A phenylalanine, standing on a helix among leucines and charged side chains, is the landmark of this site on the putative transcriptional regulatory protein TcrX from Pirellulaceae. The binder is a 66-residue miniprotein of three helices. All structures and outcomes here are computed rather than measured, and real binding may differ.

Target sequence: MFDSSSVRILLVESEPVLAELASFRLELLGYRIDMVGTGSQAIEKVRTDPPDLLIVDSTLRDGDGLEWLARLRTEFKAETLPVMVFSLDPSLETVERAFYAGAQDYLITPFDPVTLENKIVQLASVICTASPRRSKRCDP

Starting binder: SLRRRVRRFRRRVRSREEWLAIARQAEEYEKEAVERRKRASGSRARRLDSMIKFLRDLHKAMKEAL

The predicted pose of the binder on its target:
Amino acid sequence: MFDSSSVRILLVESEPVLAELASFRLELLGYRIDMVGTGSQAIEKVRTDPPDLLIVDSTLRDGDGLEWLARLRTEFKAETLPVMVFSLDPSLETVERAFYAGAQDYLITPFDPVTLENKIVQLASVICTASPRRSKRCDP
Amino acid sequence: SLRRRVRRFRRRVRSREEWLAIARQAEEYEKEAVERRKRASGSRARRLDSMIKFLRDLHKAMKEAL
Repeated sequence: MFDSSSVRILLVESEPVLAELASFRLELLGYRIDMVGTGSQAIEKVRTDPPDLLIVDSTLRDGDGLEWLARLRTEFKAETLPVMVFSLDPSLETVERAFYAGAQDYLITPFDPVTLENKIVQLASVICTASPRRSKRCDP
Repeated sequence: SLRRRVRRFRRRVRSREEWLAIARQAEEYEKEAVERRKRASGSRARRLDSMIKFLRDLHKAMKEAL
């Protein structure tokens, strides 16, 4: 089990209500959160200060978040940057698009707090491997 | 401004059931923050008070936007 206080999450969310709600939940779980509102801001942040986990909404103010994710994956592999997609859209088509674009998980909003926590824990091995600042903190 | 943001967000949520589920999350998160507040002091207590106020205001605004 990993120490959430040393995990840095970048949340890419254009909807302010969802951003604040998600960030408060993640903070209550003990994670460090940075937030940006557009894919353009997100890619700059990932390049200069890579997070341990990226959470991106399927719909962003500056375009389709899944197309953005597909472009991200040409530069950042899942093994080094796990990605979870947030979406109000529960459709199987959009879920499939998210995984095809390179997401490791999909969270339909509104989400149950236990569900969010469980999904992050399921990514724990990738998160631990992707964070070189953390050498012996995570044990499956 | 919170009311305006909430009304704008209402347009993105397809159903009343989904809307109420999000409102319940705000309430659930507030309850958890209140429990943690009982054991907090200093800057952590102040941060939790801020969260609690926001979550209460959010829940109220979401109920008004039904």

Each design is made from the best one so far, the parent, and compared with it. Residues belong to the binder unless marked as the target's.

### Design 1: Positions 26, 28 and 32

Ala26→Gln, Glu28→Val and Glu32→Leu together are predicted to diminish binding. Val28 settles against target Pro113 and Leu32 against target Leu28, while Gln26 only grazes the surface. However, Glu32's salt bridge to target Arg25 disappears, and Tyr29 loses target Leu21. The new nonpolar contacts may not repay these losses, though no single mutation can be blamed.

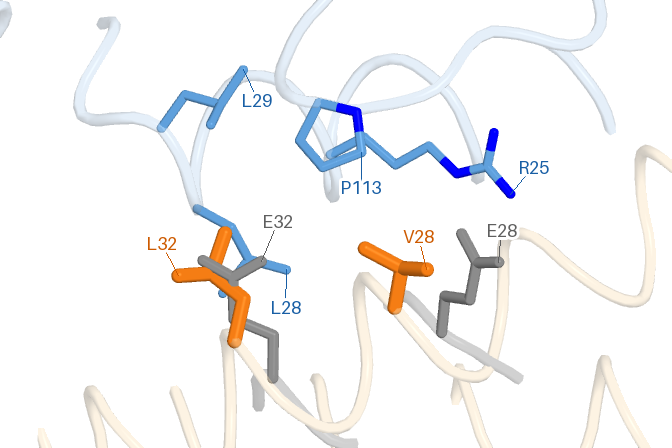
Glu32→Leu and Glu28→Val, with old side chains gray, new ones orange, and target residues including Arg25, Leu28 and Pro113 blue. These views use one predicted model apiece and draw its polar contacts as dashes; the text goes by what most predictions agree on, which may be fewer bonds.

### Design 2: Position 47

With Arg47→Ile, computed binding goes down sharply. Arg47, on helix 3, forms a salt bridge with target Glu27, whereas the mutant cannot be placed reliably on the target. Short, branched and uncharged, isoleucine is probably a poor partner for that carboxylate.

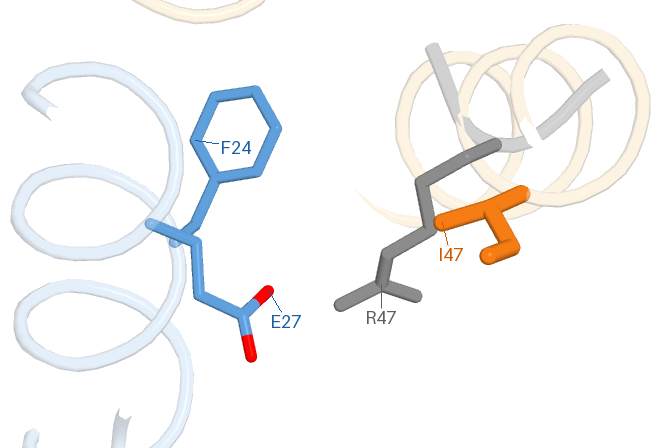
Arg47→Ile beside target Phe24 and Glu27.

### Design 3: Positions 9, 47 and 54

Combining Phe9→Leu, Arg47→Met and Phe54→Ile decreases predicted affinity. On helix 1, Leu9 keeps the phenylalanine's contacts with target Glu15, Val17 and Leu18. Met47 gives up the salt bridge, and Ile54 holds target Phe24 but no longer reaches target Glu20. These losses on helix 3 offer a plausible explanation.

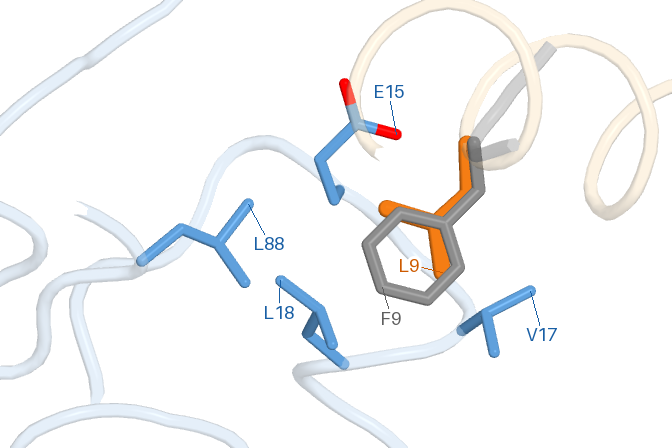
Phe9→Leu with target Glu15, Val17, Leu18 and Leu88.

### Design 4: Position 9

The Phe9→Tyr design is predicted to bind far worse. Phe9 lies against target Glu15, Val17 and Leu18, and adding just a hydroxyl leaves the binder's placement uncertain. This largely nonpolar patch may disfavor a polar group, which must shed water to enter.

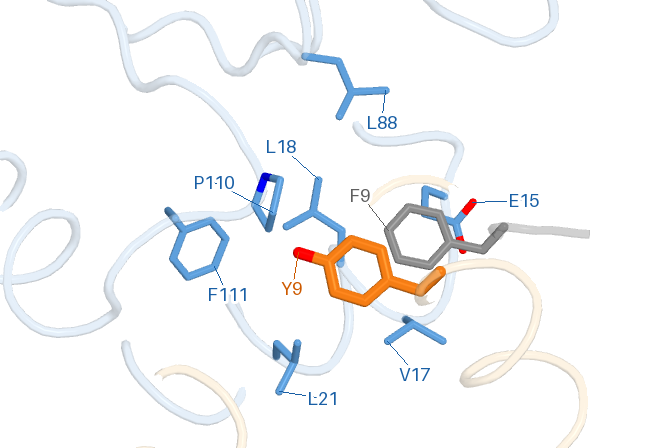
Phe9→Tyr amid target Glu15, Val17, Leu18, Leu88 and Pro110.

### Design 5: Position 21

Ala21→Tyr leaves predicted affinity about the same. Both side chains rest on target Pro110 from helix 2. Elsewhere, Val13 loses target Leu88, and Gln25 exchanges a hydrogen bond for contact with target Pro113. The extra bulk brings no clear gain, so alanine stays.

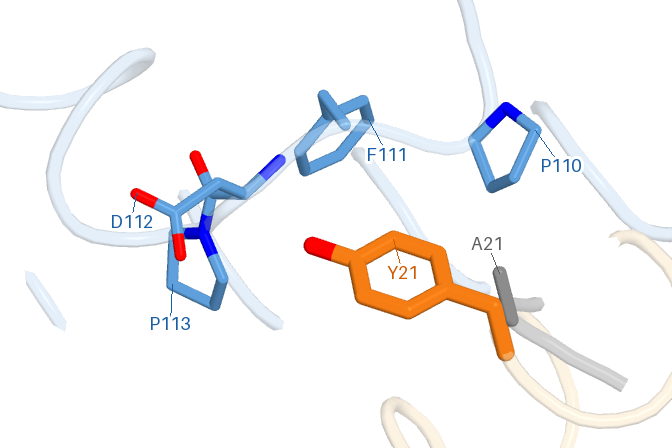
Ala21→Tyr along target Pro110, Phe111, Asp112 and Pro113.

### Design 6: Positions 5, 9 and 54

Arg5→Tyr, Phe9→Leu and Phe54→Tyr are predicted to diminish binding greatly. In the parent, Arg5 skims the target around Glu15, Phe9 sits nearby, and Phe54 meets target Glu20 and Phe24. The mutations alter both flanks of the interface, and without a trustworthy model of the complex their effects cannot be separated.

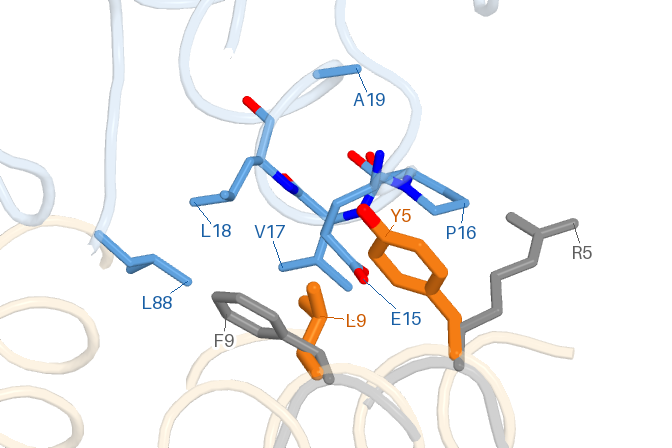
Arg5→Tyr and Phe9→Leu, overlaid on the parent's pose near target Glu15, Pro16, Val17 and Leu18.

### Design 7: Position 9

With Phe9→His, predicted affinity decreases steeply. No dependable arrangement replaces the old contacts with target Glu15, Val17 and Leu18. Histidine, like tyrosine, is a more polar ring, which suggests that being aromatic is not enough here.

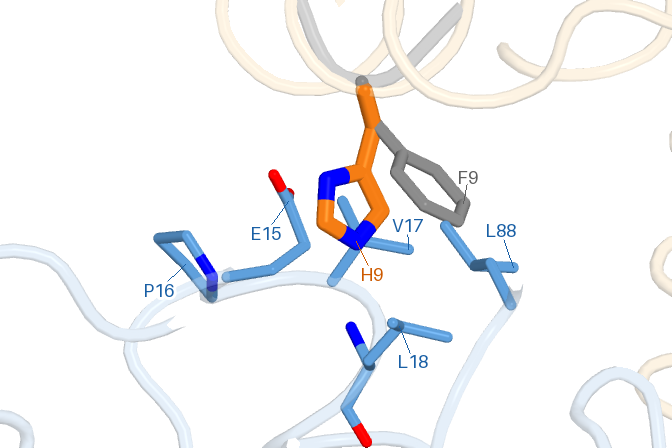
Phe9→His, overlaid on the parent's pose by target Glu15, Val17, Leu18 and Leu88.

### Design 8: Position 55

Leu55→Phe sends computed binding down. Leucine on helix 3 touches target Phe24, and the larger ring also reaches target Leu21. Across the interface, though, Val13 loses target Leu88 and Ala21 loses target Pro110. Added bulk on one side may lift the other away.

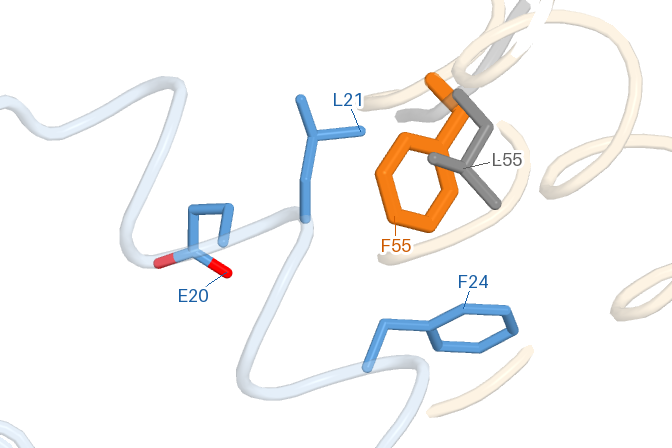
Leu55→Phe facing target Glu20, Leu21 and Phe24.

### Design 9: Position 22

The Ile22→Leu design is predicted to bind worse. Either isomer on helix 2 contacts target Pro110, but Val13 and Ala21 again lose their partners, even as Gln25 and Glu32 gain contacts. Moving the branch point may shift how this particular parent sits.

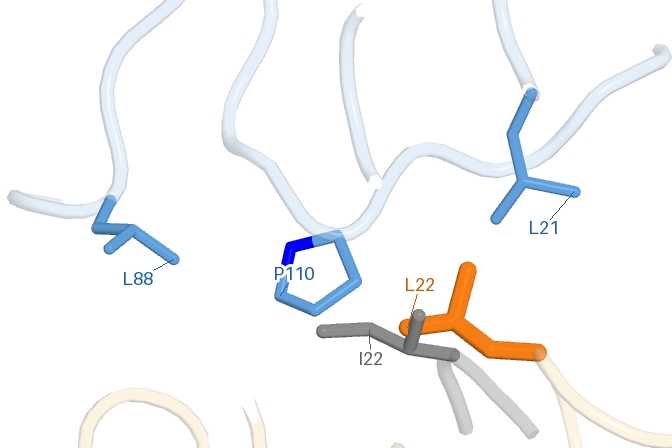
Ile22→Leu near target Leu21, Leu88 and Pro110.

### Design 10: Position 25

Gln25→Met is predicted to boost binding. Glutamine on helix 2 lies against target Pro110 and Phe111 and hydrogen-bonds to the latter's backbone. Methionine keeps both contacts without that bond, and Arg12 and Tyr29 each give up some packing. A flexible nonpolar chain apparently suits these rings well enough to outweigh the losses. This design becomes the parent.

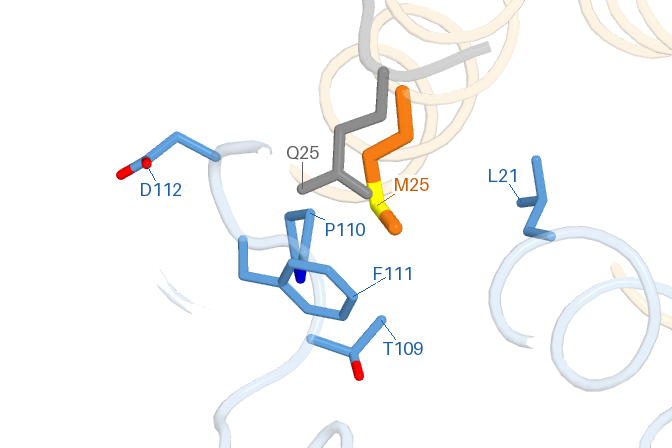
Gln25→Met with target Leu21, Pro110 and Phe111.

### Design 11: Positions 9, 29 and 51

With Phe9→Tyr, Tyr29→Asp and Met51→Arg, computed binding goes far down. Asp29 forms a salt bridge with target Arg25, and Arg51 with target Glu27. Yet Arg47 loses its own bridge to that glutamate, Tyr9 misses target Leu18, position 51 leaves target Leu28, and Met25 leaves target Pro110. New charge pairs seem unable to offset all this, and Tyr9 is a suspect given design 4.

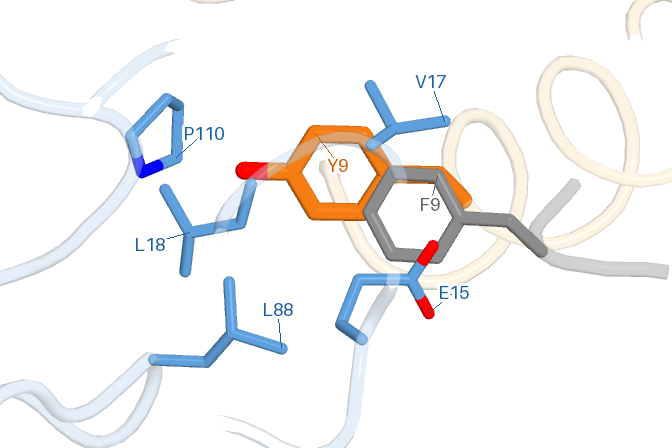
Phe9→Tyr beside target Glu15, Val17, Leu18 and Leu88.

### Design 12: Position 29

Tyr29→Asn increases predicted affinity. The tyrosine on helix 2 leans on target Leu21 and Arg25. The smaller asparagine still touches that arginine, and hydrogen-bonds both to it and to the backbone of target Leu21. An amide can donate and accept hydrogen bonds, which probably fits this spot better than a bulky ring. Asn29 joins Met25 in the parent.

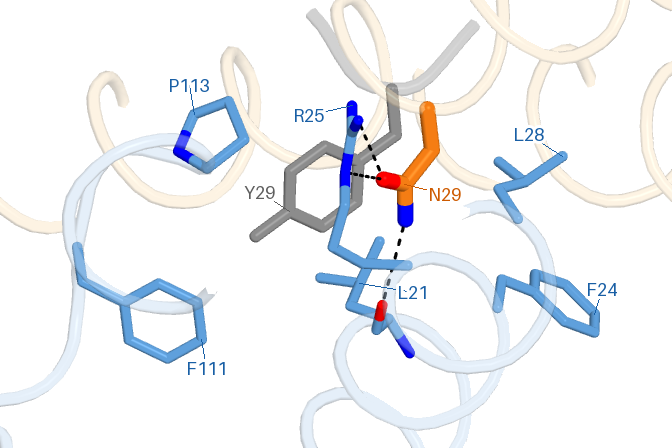
Tyr29→Asn among target Leu21, Phe24, Arg25 and Leu28.

### Design 13: Positions 22, 25 and 47

A design carrying Ile22→Leu, Met25→Phe and Arg47→His is predicted to bind worse. Leu22 stays on target Pro110, while Phe25 leaves that proline and reaches target Arg25 and Pro113. His47 touches target Glu27 with a hydrogen bond in place of the salt bridge, and Phe9 loses target Leu18. Either the lost charge pair or the shifted packing could be responsible.

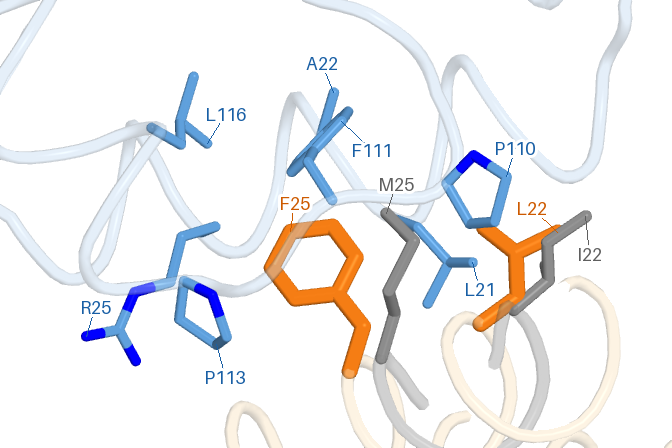
Met25→Phe and Ile22→Leu with target Leu21, Arg25, Pro110, Phe111 and Pro113.

### Design 14: Position 22

Ile22→Glu is predicted to diminish binding severely. Isoleucine covers target Pro110, whereas the mutant has no well-defined position on the target. A proline ring offers a carboxylate no partner, so burying the charge there is likely costly.

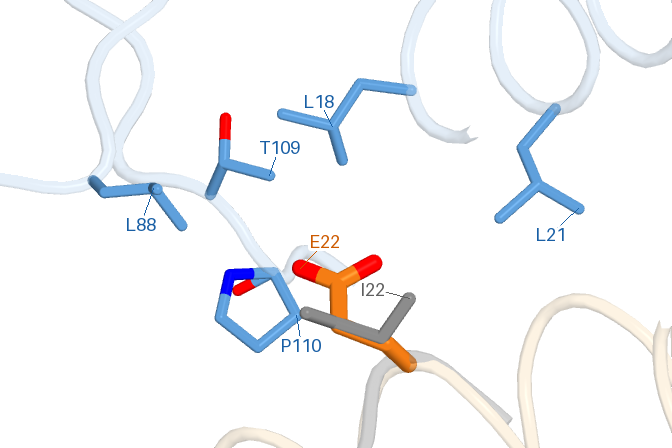
Ile22→Glu, overlaid on the parent's pose near target Leu18, Leu21, Leu88 and Pro110.

### Design 15: Position 22

Made alone in the current parent, Ile22→Leu leaves computed binding essentially unchanged. Leucine keeps target Pro110, and Met51 gains contact with target Glu27. The losses seen in design 9 do not recur, suggesting that a mutation's cost depends on its neighbors. The parent retains Ile22.

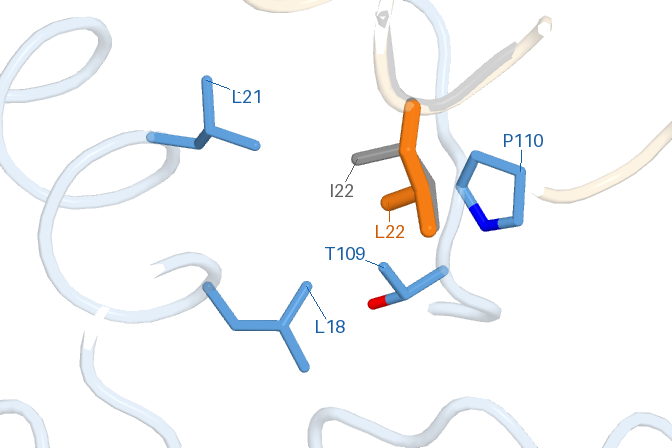
Ile22→Leu beside target Leu18, Leu21, Thr109 and Pro110.

### Design 16: Positions 29, 33 and 36

With Asn29→Lys, Ala33→Trp and Arg36→Ile, predicted affinity decreases greatly. In the parent, Asn29 makes its hydrogen bonds, Ala33 brushes target Leu28, and Arg36 bonds to that leucine's backbone. The mutant's placement is too uncertain to read. Lysine might repel target Arg25, or tryptophan might crowd the leucine.

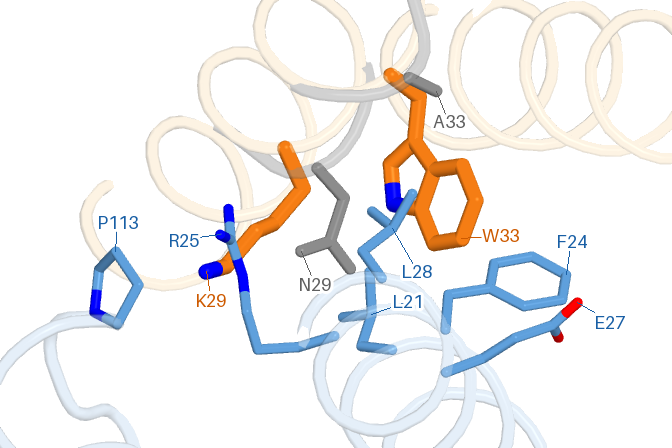
Asn29→Lys and Ala33→Trp, overlaid on the parent's pose by target Leu21, Arg25 and Leu28.

### Design 17: Positions 18, 28 and 36

With Glu18→Val, Glu28→Asp and Arg36→Gln, all on helix 2, computed binding goes up. Position 18 remains at the fringe. Asp28 keeps a backbone hydrogen bond with target Arg25 and adds contact with target Pro113. Gln36 preserves the bond to target Leu28's backbone but no longer lies against that residue, which Asn29 now touches. Arg44 also gains a salt bridge to target Glu27. The benefit may be partly indirect and cannot be assigned to one mutation; all three pass into the parent.

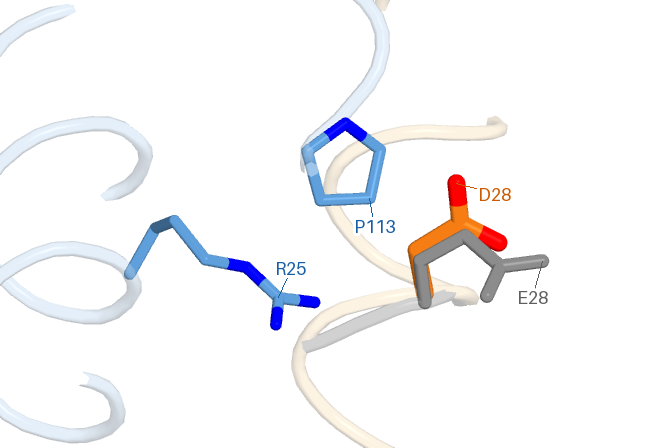
Glu28→Asp next to target Arg25 and Pro113.

### Design 18: Position 9

The Phe9→Glu design is predicted to bind worse. Glutamate touches target Pro16 and Val17, but loses target Leu18 and brings a like charge close to target Glu15. Asn29 also loses its hydrogen bond to target Arg25. Repulsion and poorer nonpolar cover probably outweigh the packing gained along helix 2.

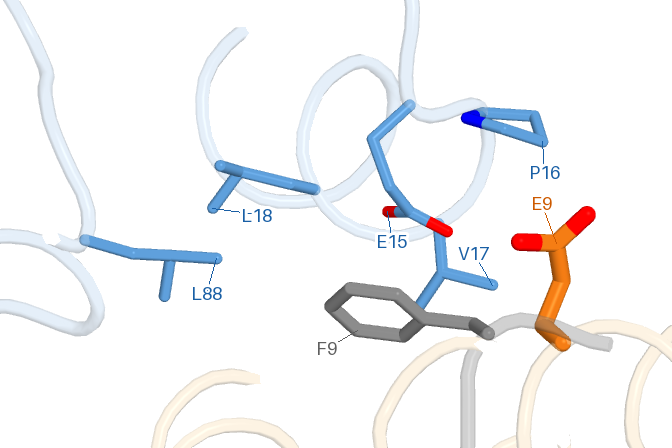
Phe9→Glu with target Glu15, Pro16, Val17 and Leu18.

### What the predictions favor

Design 17 is the best overall and is predicted to bind far better than the start. It carries Glu18→Val, Gln25→Met, Glu28→Asp, Tyr29→Asn and Arg36→Gln, and its interface is modelled with confidence.

Final binder: SLRRRVRRFRRRVRSREVWLAIARMAEDNEKEAVEQRKRASGSRARRLDSMIKFLRDLHKAMKEAL

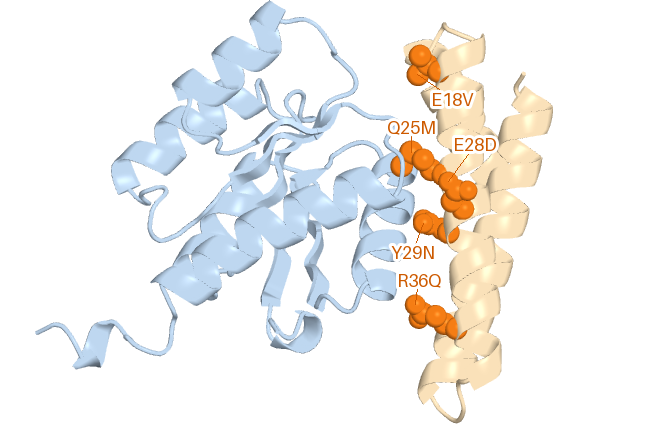
The final complex, with the target pale blue, the binder pale orange, and side chains that differ from the start as orange spheres.

The predictions favor nonpolar side chains across much of this site. Phe9 covers target Val17 and Leu18, while Ala21, Ile22 and Met25 gather at the target's Pro110–Phe111 loop. Met51, Phe54 and Leu55 surround target Phe24. Position 21 tolerates a tyrosine, whereas leucine at 22 is neutral at best.

Polar groups are favored where they have specific partners. A small amide at 29 bonds to target Arg25 and the backbone of target Leu21, a donor at 36 meets the backbone of target Leu28, and Arg44 and Arg47 pair with target Glu27.

The predictions argue against polar residues at 9, a negative charge at 22, a bulky ring at 55 and loss of the arginine at 47. They also caution against gaining a local contact at the expense of contacts elsewhere.